# Nanobody variants against a bacterial HicA toxin

The surface this nanobody covers is mostly beta strand, bordered by a short loop and one side of a helix, and it mixes hydrophobic side chains with polar and charged ones. It belongs to a HicA family toxin from a bacterial type II toxin-antitoxin system.

Target sequence: MSSLPAVTGQRLIKALRKIGFEVIRKKGSHNFLQHPDGRCTVVPVHSGETIGRGLLAQIIRDCETSVEEIKRLL

Starting nanobody (VHH) sequence: QLQLVESGGGLVQAGGSLRLSCTASGSAFIMGWFRQGPGKEREFVASITSDASATYYADSVKGRFTISRDNAKNTLYLQMNSLKSEDTAVYYCAAVNFDYNGRKSDHWGKGTRVTVSS

In silico complex, binder last:
């Protein structure tokens, strides 16, 4: 429950799309996502690299989801 | 600190129109409107990206409300047409920025009241 998954930005974006987020803008490696209800976040994509723990926790907070839900969607 | 000041709220008859404005003290990546009706939780109304390339609307206002922005004046607008009693709420301007580490910051105005009477 409390353990964060090791996930790449690309996989995380795919998971977030399953719950309604879409990439609305890219700048360099940063992918900016927004949900139709106003929630938004940013996900960096670097080939083969997983997202750092602190940033992953921030993204989960921004999206108002849970570690458990993200794990199910990966 | 980004400051947001709303104006344009008031009392209006059902079927009428109002235009809300929000002046920002600086630029923001995404700006939008939220509202909180009596006894209800705050809900999303509309948003627009800094380059105005994307707009988003809650289903309840789609086709009746139009969001826009004037980046030269750092001003956000919400044109509200065909107002209904259920649109009665305090309307909040909101802005979102992301720092270079991806950390989100949320900024809120104090709100402007819209009352729609029948």
């Amino acid at each position: 429950m409390s353990s964060l998954p090791a996930v790449t930005g690309q996989r995380l974006i795919k998971a977030l799309r399953k719950i309604g987020f879409e990439v609305i803008r890219k700048k360099g490696s940063h992918n900016f996502l927004q949900h139709p209800d106003g929630r938004c976040t940013v996900v960096p994509v670097h080939s083969g690299e997983t997202i750092g723990r602190g940033l992953l926790a921030q993204i989960i907070r921004d999206c108002e989801t849970s570690v458990e839900e993200i794990k199910r969607l990966l | 600190q980004l400051q947001l000041v709303e104006s344009g709220g008031g009392l209006v008859q059902a079927g009428g129109s109002l235009r809300l404005s929000c002046t920002a003290s600086g630029s923001a990546f995404i700006m939008g409107w939220f509202r909180q009706g009596p006894g209800k939780e705050r809900e999303f109304v509309a948003s627009i990206t800094s380059d105005a390339s994307a707009t988003y609307y809650a289903d309840s206002v789609k086709g009746r409300f139009t969001i826009s922005r004037d980046n030269a004046k750092n001003t956000l607008y919400l044109q509200m047409n065909s107002l209904k009693s259920e649109d009665t709420a305090v309307y909040y301007c909101a802005a979102v920025n992301f720092d270079y580490n991806g950390r989100k910051s949320d900024h809120w105005g104090k709100g402007t009241r819209v009352t729609v009477s029948s």

All structures and outcomes here come from computation, and none from measurement. Residues are numbered sequentially along each chain, without an antibody numbering scheme. Every change is made in the binder, and each mutant is compared with the current lead, initially the starting design.

1. What is the effect of aspartate in place of Ser50, which hydrogen-bonds to the target's Arg25? The mutant comes out far ahead in the prediction and becomes the current lead. Asp50 forms a salt bridge with Arg25, and the binder's Ala54 settles against the target's Ile24. Pairing the arginine with a full negative charge probably explains the gain.

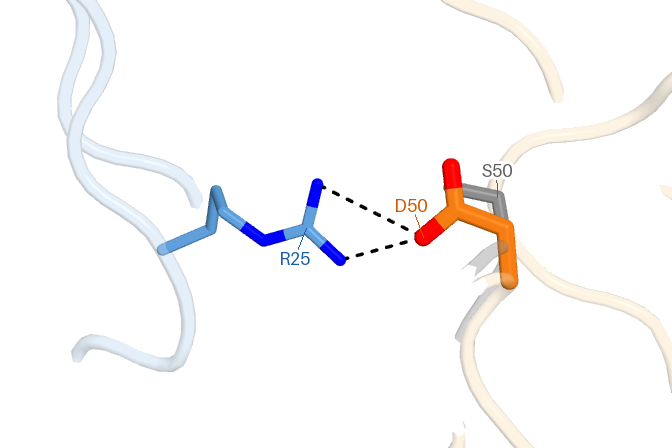
Aspartate in place of Ser50 beside Arg25, with the old side chain gray, the new one orange and the target's residues blue. Dashes in these pictures mark polar contacts in a single prediction; the description keeps to bonds found in a majority of the models.

2. How does leucine fare in place of Gly102, which only grazes the target's Val42? It scores far below the current lead and is set aside. The calculation finds no reliable placement for this mutant, so there are no contacts to explain the result.

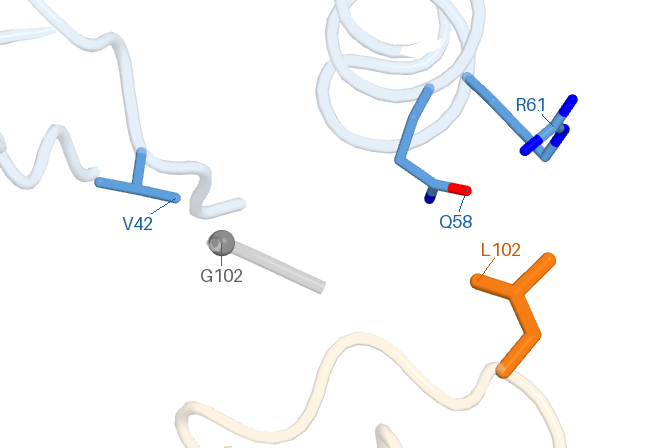
Leucine in place of Gly102, laid onto the earlier design's pose near the target's Val42, Gln58 and Arg61.

3. What follows from asparagine in place of Thr49 and serine in place of Tyr100? Thr49 brushes the target's Ile24, Arg25 and Gln34, and Tyr100 just reaches its His30. The predicted effect is positive, and both changes join the current lead. The new residues remain peripheral, but the target's Gln58 gains a hydrogen bond from the binder's Gly102 backbone and contact with its Arg103. That loop may now sit better against the helix, though neither change can be credited alone.

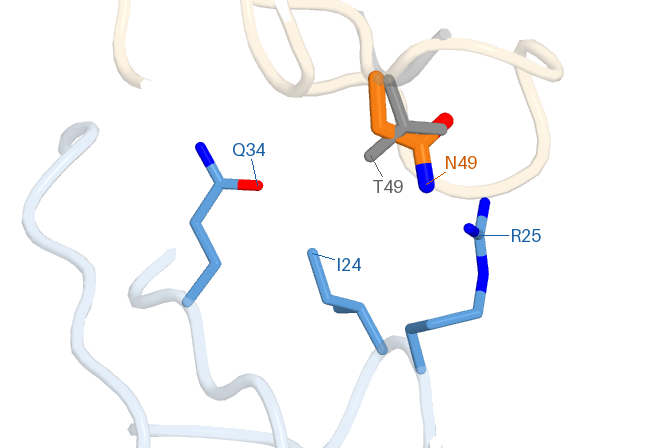
Asparagine in place of Thr49, with the target's Ile24, Arg25 and Gln34.

4. What about serine in place of Asn101 with leucine in place of Gly102? Asn101 lightly touches the target's His30, while the Gly102 backbone bonds to its Gln58. The pair is strongly disfavored by the calculation and is dropped. Ser101 lies against the target's Cys40 and bonds to its backbone, while Leu102 skims Gly38 and Cys40. The binder's Val96 and Phe98 both lose Cys40, suggesting that a rearranged loop disrupts the central packing.

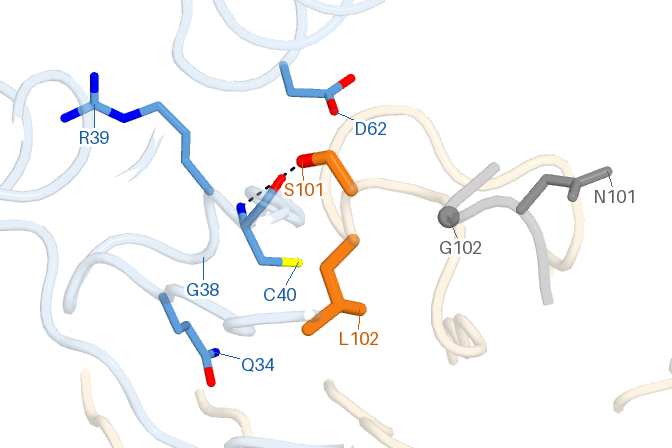
Serine in place of Asn101 and leucine in place of Gly102 near the target's Gly38 and Cys40, with the old binder laid onto the new pose.

5. How does the interface respond to tyrosine in place of Ile30 and leucine in place of Asn49? Ile30 rests on the target's Cys40, and Asn49 grazes its Ile24 and Arg25. This mutant comes out far behind in the prediction, so the lead stands. On the target, Tyr30 keeps Cys40 and bonds to Gln34, and Leu49 meets Arg25. However, the binder's Phe98 loses Cys40, and its Phe29 and Ala54 lose Ile24. The added bulk may displace these neighbors.

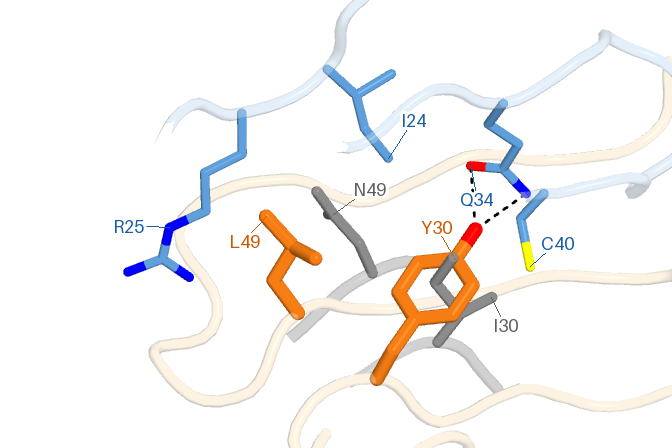
Tyrosine in place of Ile30 and leucine in place of Asn49, with the target's Ile24, Arg25, Gln34 and Cys40.

6. What happens with tryptophan in place of Ala54 and threonine in place of Phe98? Ala54 contacts the target's Ile24, and Phe98 spans its Phe32, Cys40, Thr41 and Val42. The pair is expected to reduce affinity greatly and is not kept. Trp54 still meets Ile24, but Thr98 reaches only Phe32 and Val42. Threonine is probably too small to cover this patch, although the tryptophan may share the blame.

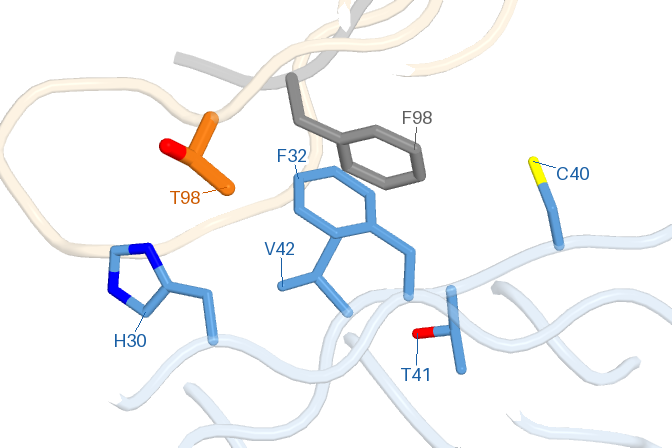
Threonine in place of Phe98, with the target's Phe32, Cys40, Thr41 and Val42.

7. What comes of phenylalanine in place of Tyr56 and methionine in place of Phe98? Tyr56 hydrogen-bonds to the target's Glu22 and lies on Gln34 and Pro36, while Phe98 covers the patch around Cys40. The mutant scores below the current lead, which stays. Phe56 touches Ile24, Gln34 and Pro36 but has no hydroxyl for Glu22, and Met98 contacts only the target's His30 and Phe32. Either the missing bond or the uncovered patch could account for the decline.

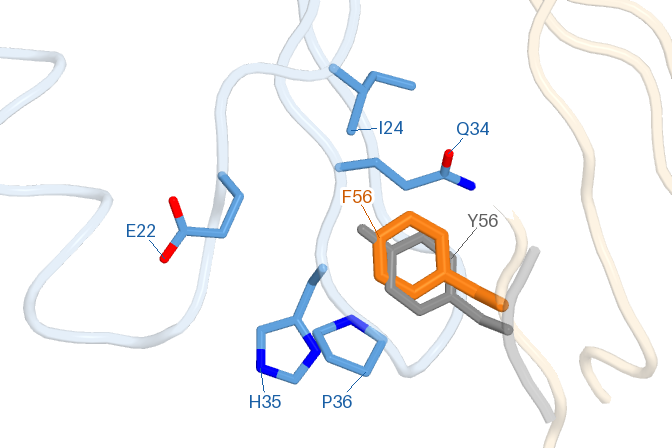
Phenylalanine in place of Tyr56, with the target's Glu22, Ile24, Gln34 and Pro36.

8. How do alanine in place of Ser100 and leucine in place of Gly102 work together? Ser100 brushes the target's His30, and Gly102 makes the backbone bond to Gln58. The predicted effect is strongly negative, and neither change is retained. The binder shifts on the target, with both new residues making only glancing contact. Its Phe98 loses the target's Cys40, Thr41 and Val42, a likely source of the penalty.

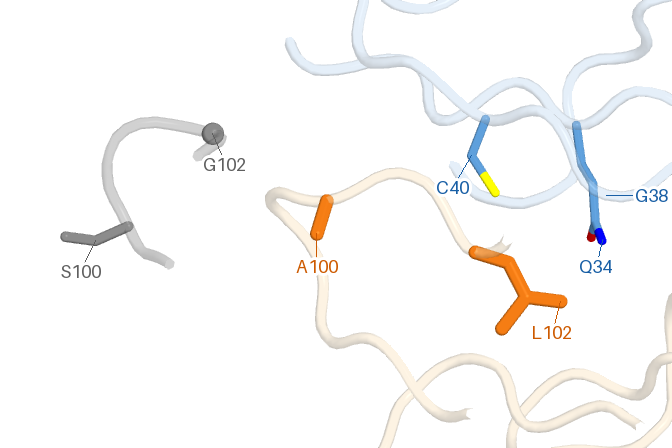
Alanine in place of Ser100 and leucine in place of Gly102 near the target's Gln34, Gly38 and Cys40, with the old binder laid onto the new pose.

9. What does leucine in place of Gly102 do alone, now that the glycine's backbone bonds to the target's Gln58? It comes out far behind in the prediction, leaving the lead intact. Leu102 finds no stable partner, and the binder's Phe98 again leaves the target's Cys40, Thr41 and Val42. In this background, the loop apparently cannot fit leucine while holding Phe98 in position.

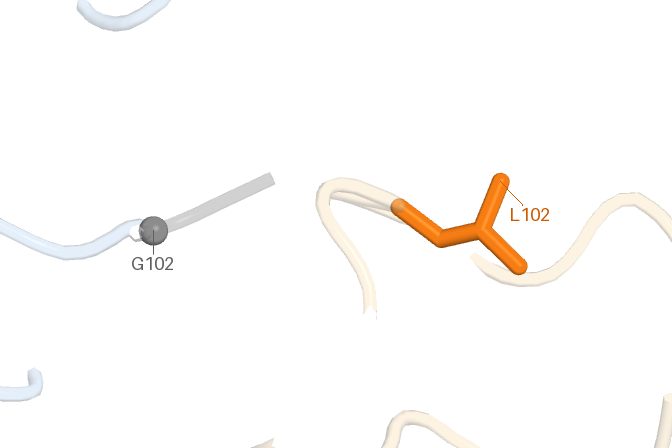
Leucine in place of Gly102, with the old binder laid onto the new pose and no target residue close enough to draw.

10. And tyrosine in place of Val96 with alanine in place of Gly102? Val96 sits against the target's Cys40, and Gly102 bonds to its Gln58. The calculation disfavors this mutant, and it is set aside. Tyr96 keeps Cys40, while Ala102 meets the target's Val42 and Leu55 but lacks the Gln58 bond. The new packing may not repay that loss, or the larger tyrosine may carry its own cost.

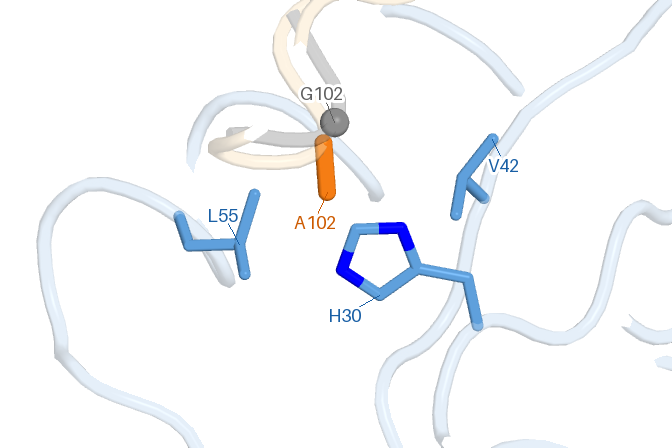
Alanine in place of Gly102, with the target's His30, Val42 and Leu55.

11. What results from isoleucine in place of Asp106, which has no lasting contact with the target? The mutant scores about level with the current lead and is not adopted. Ile106 also stays clear of the target. The binder's Lys104 gains a hydrogen bond to the backbone of the target's Cys40, apparently too little to matter by itself.

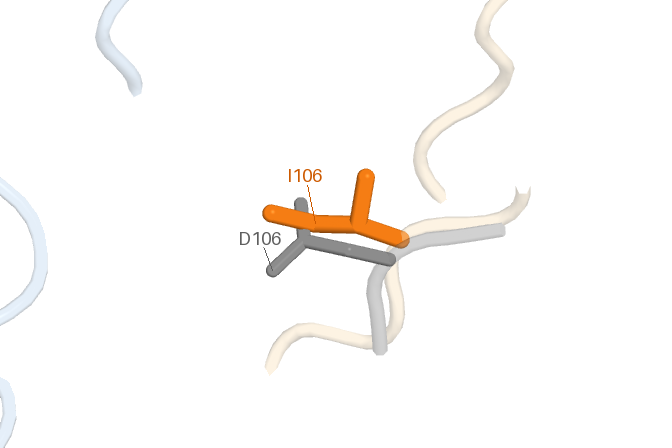
Isoleucine in place of Asp106, with no target residue close enough to draw.

12. How does methionine fare in place of Lys104, which lies against the target's Asp62? This change is expected to reduce affinity sharply, so lysine stays. Met104 contacts the target's Cys40 instead. Removing a positive charge beside Asp62 is the likely cost, and a new salt bridge from the binder's Asp50 to the target's Lys27 does not make up for it.

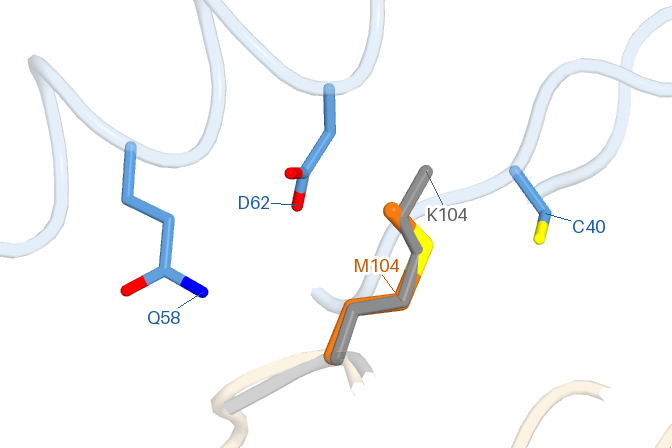
Methionine in place of Lys104, with the target's Cys40, Gln58 and Asp62.

13. What is the effect of serine alone in place of Asn101, which just reaches the target's His30? The prediction is essentially unchanged, as is the lead. Ser101 merely brushes the target's Leu55, so neither side chain seems to contribute much. This suggests that serine alone does not explain the fourth mutant's decline.

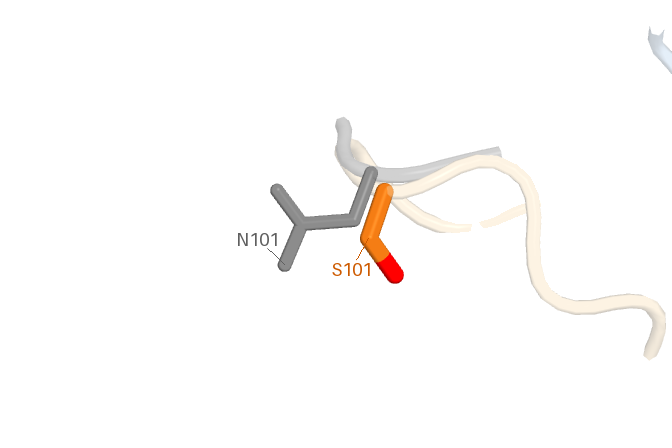
Serine in place of Asn101, with no target residue near enough to show.

14. What about glycine in place of Ser53 and aspartate in place of Asn101? Ser53 skims the target's Ile24 and Arg25, and Asn101 its His30. The mutant scores far below the current lead and is dropped. Gly53 makes no stable contact, and Asp101 still grazes His30. The binder's Ala54 loses Ile24, and its Gly102 and Arg103 lose the target's Gln58, so these peripheral changes may act through loop shape.

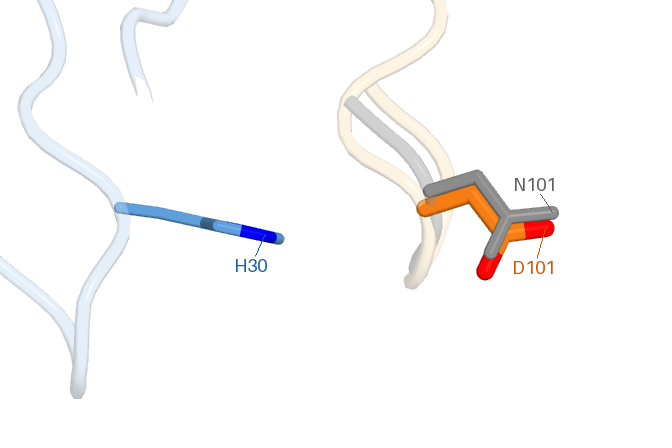
Aspartate in place of Asn101, with the target's His30.

15. What follows from tyrosine in place of Ser100 and tryptophan in place of Arg103? Ser100 lightly touches the target's His30, while Arg103 lies along its Gln58 and hydrogen-bonds to it. The predicted effect is negative, and the lead holds. Tyr100 remains marginal, and Trp103 rests on the target's Gly54 and Gln58. The bonds to Gln58 from binder positions 102 and 103 both disappear, which plausibly outweighs the ring's packing.

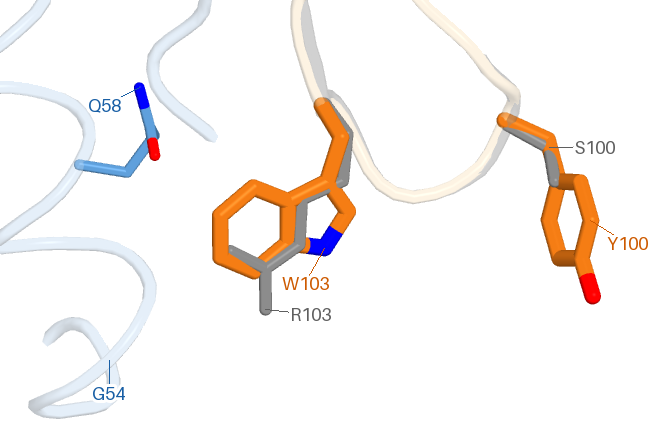
Tyrosine in place of Ser100 and tryptophan in place of Arg103, with the target's Gly54 and Gln58.

16. How does the design respond to serine in place of Ala54 and tyrosine in place of Phe98? Ala54 touches the target's Ile24, and Phe98 its Phe32, Cys40, Thr41 and Val42. The calculation heavily disfavors the pair, and neither is kept. Ser54 retains Ile24, while Tyr98 bonds to the Thr41 backbone but leaves Cys40. Binder residues 102 to 104 lose contacts with the target's Gln58 and Asp62, so accommodating the added hydroxyls may draw this loop off the helix.

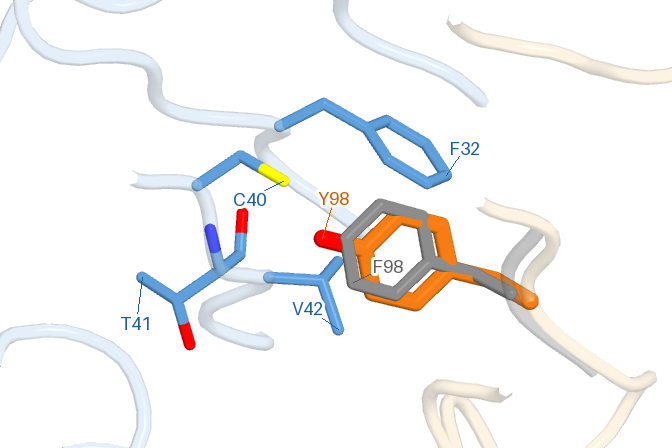
Tyrosine in place of Phe98, with the target's Phe32, Cys40, Thr41 and Val42.

17. What happens with glycine in place of Asp51 and leucine in place of Arg103? Asp51 forms a salt bridge with the target's Arg25, and Arg103 bonds to its Gln58. The mutant comes out behind in the prediction and is not carried forward. Gly51 has no lasting contact, Leu103 scarcely reaches Gln58, and the binder's Gly102 loses its bond there. Lost polar pairing at either site could be responsible.

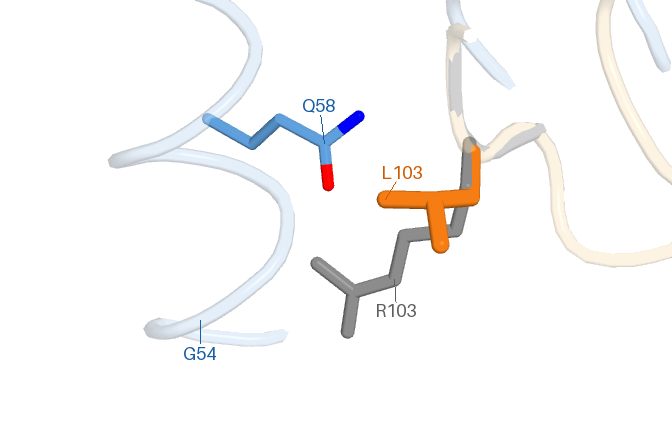
Leucine in place of Arg103, with the target's Gly54 and Gln58.

18. What comes of leucine in place of Gly102 and isoleucine in place of Asp106? Gly102 bonds through its backbone to the target's Gln58, and Asp106 has no stable target partner. The pair is favored by the calculation and becomes the current lead. Leu102 keeps the Gln58 bond and nestles among the target's His30, Val42, Pro44 and Leu55, while the binder's Lys104 bonds to the target's Cys40 backbone. Neither change helps alone, so Ile106 may let the loop adopt a shape that seats the leucine, though the contacts do not show how.

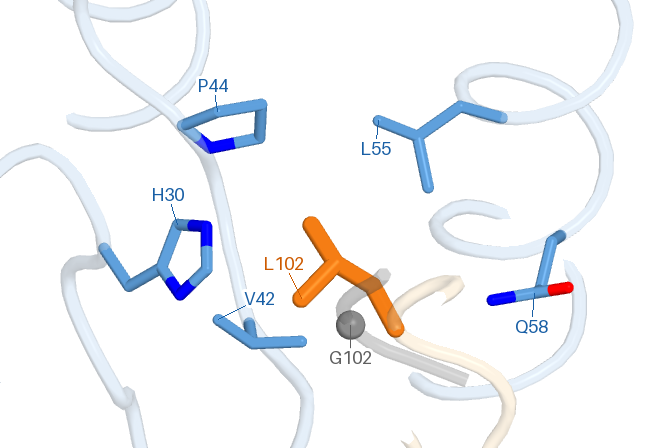
Leucine in place of Gly102, with the target's His30, Val42, Pro44, Leu55 and Gln58.

19. How do glycine in place of Ser53 and serine in place of Ala54 fare together? Ser53 brushes the target's Ile24 and Arg25, and Ala54 rests on Ile24. The mutant scores far below the current lead and is set aside. Neither new residue holds a target contact, and the binder's Phe29 loses Ile24 while its Tyr56 leaves the target's Gln34 and Pro36. A more flexible, more polar loop may sit less securely here.

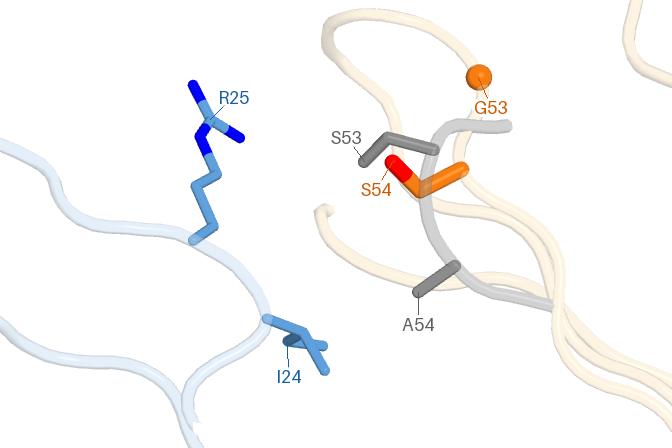
Glycine in place of Ser53 and serine in place of Ala54, with the target's Ile24 and Arg25.

The best design overall is the eighteenth mutant, which scores far above the start and has a confidently predicted interface. It differs from the start by carrying Asn49, Asp50, Ser100, Leu102 and Ile106.

Final sequence: QLQLVESGGGLVQAGGSLRLSCTASGSAFIMGWFRQGPGKEREFVASINDDASATYYADSVKGRFTISRDNAKNTLYLQMNSLKSEDTAVYYCAAVNFDSNLRKSIHWGKGTRVTVSS

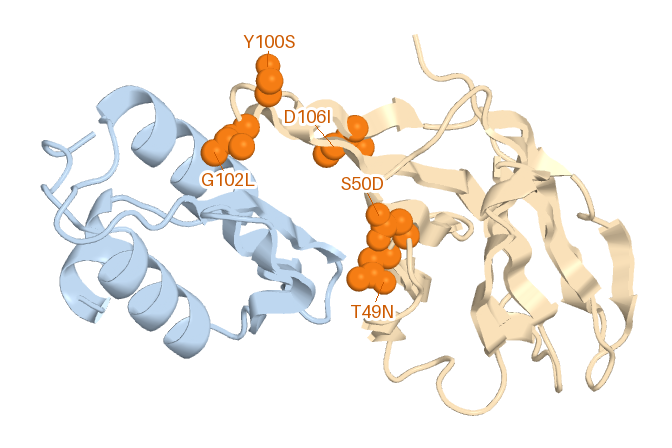
The whole final complex, with the target pale blue, the binder pale orange and the side chains that differ from the start as orange spheres.

What does this target want from a binder? The predictions favor a hydrophobic center flanked by matched charges. In the center, the binder's Phe98 covers the target's Phe32, Cys40, Thr41 and Val42, supported by the binder's Phe29, Ile30 and Val96. The target's Arg25 is best met by acidic side chains at 50 and 51, and its Asp62 by lysine at 104. Single changes support the charges at 50 and 104 directly.

Around that center, the favored design keeps a small nonpolar Ala54 on the target's Ile24, the ring of Tyr56 on its Gln34 and Pro36, and both Arg103 and the backbone of residue 102 against its Gln58. Leucine at 102 adds hydrophobic packing, but is favored only alongside Ile106 and is heavily penalized in every mutant without it.

The predictions argue against removing the charge at 104, crowding the center or putting glycine at 53. They also disfavor every mutant with threonine, methionine or tyrosine at 98. Apart from the charge at 104, these cautions rest on paired changes, so the blame is uncertain. Across the series, a new hydrogen bond does not pay in the calculation when it comes with Phe98 leaving the target's Cys40.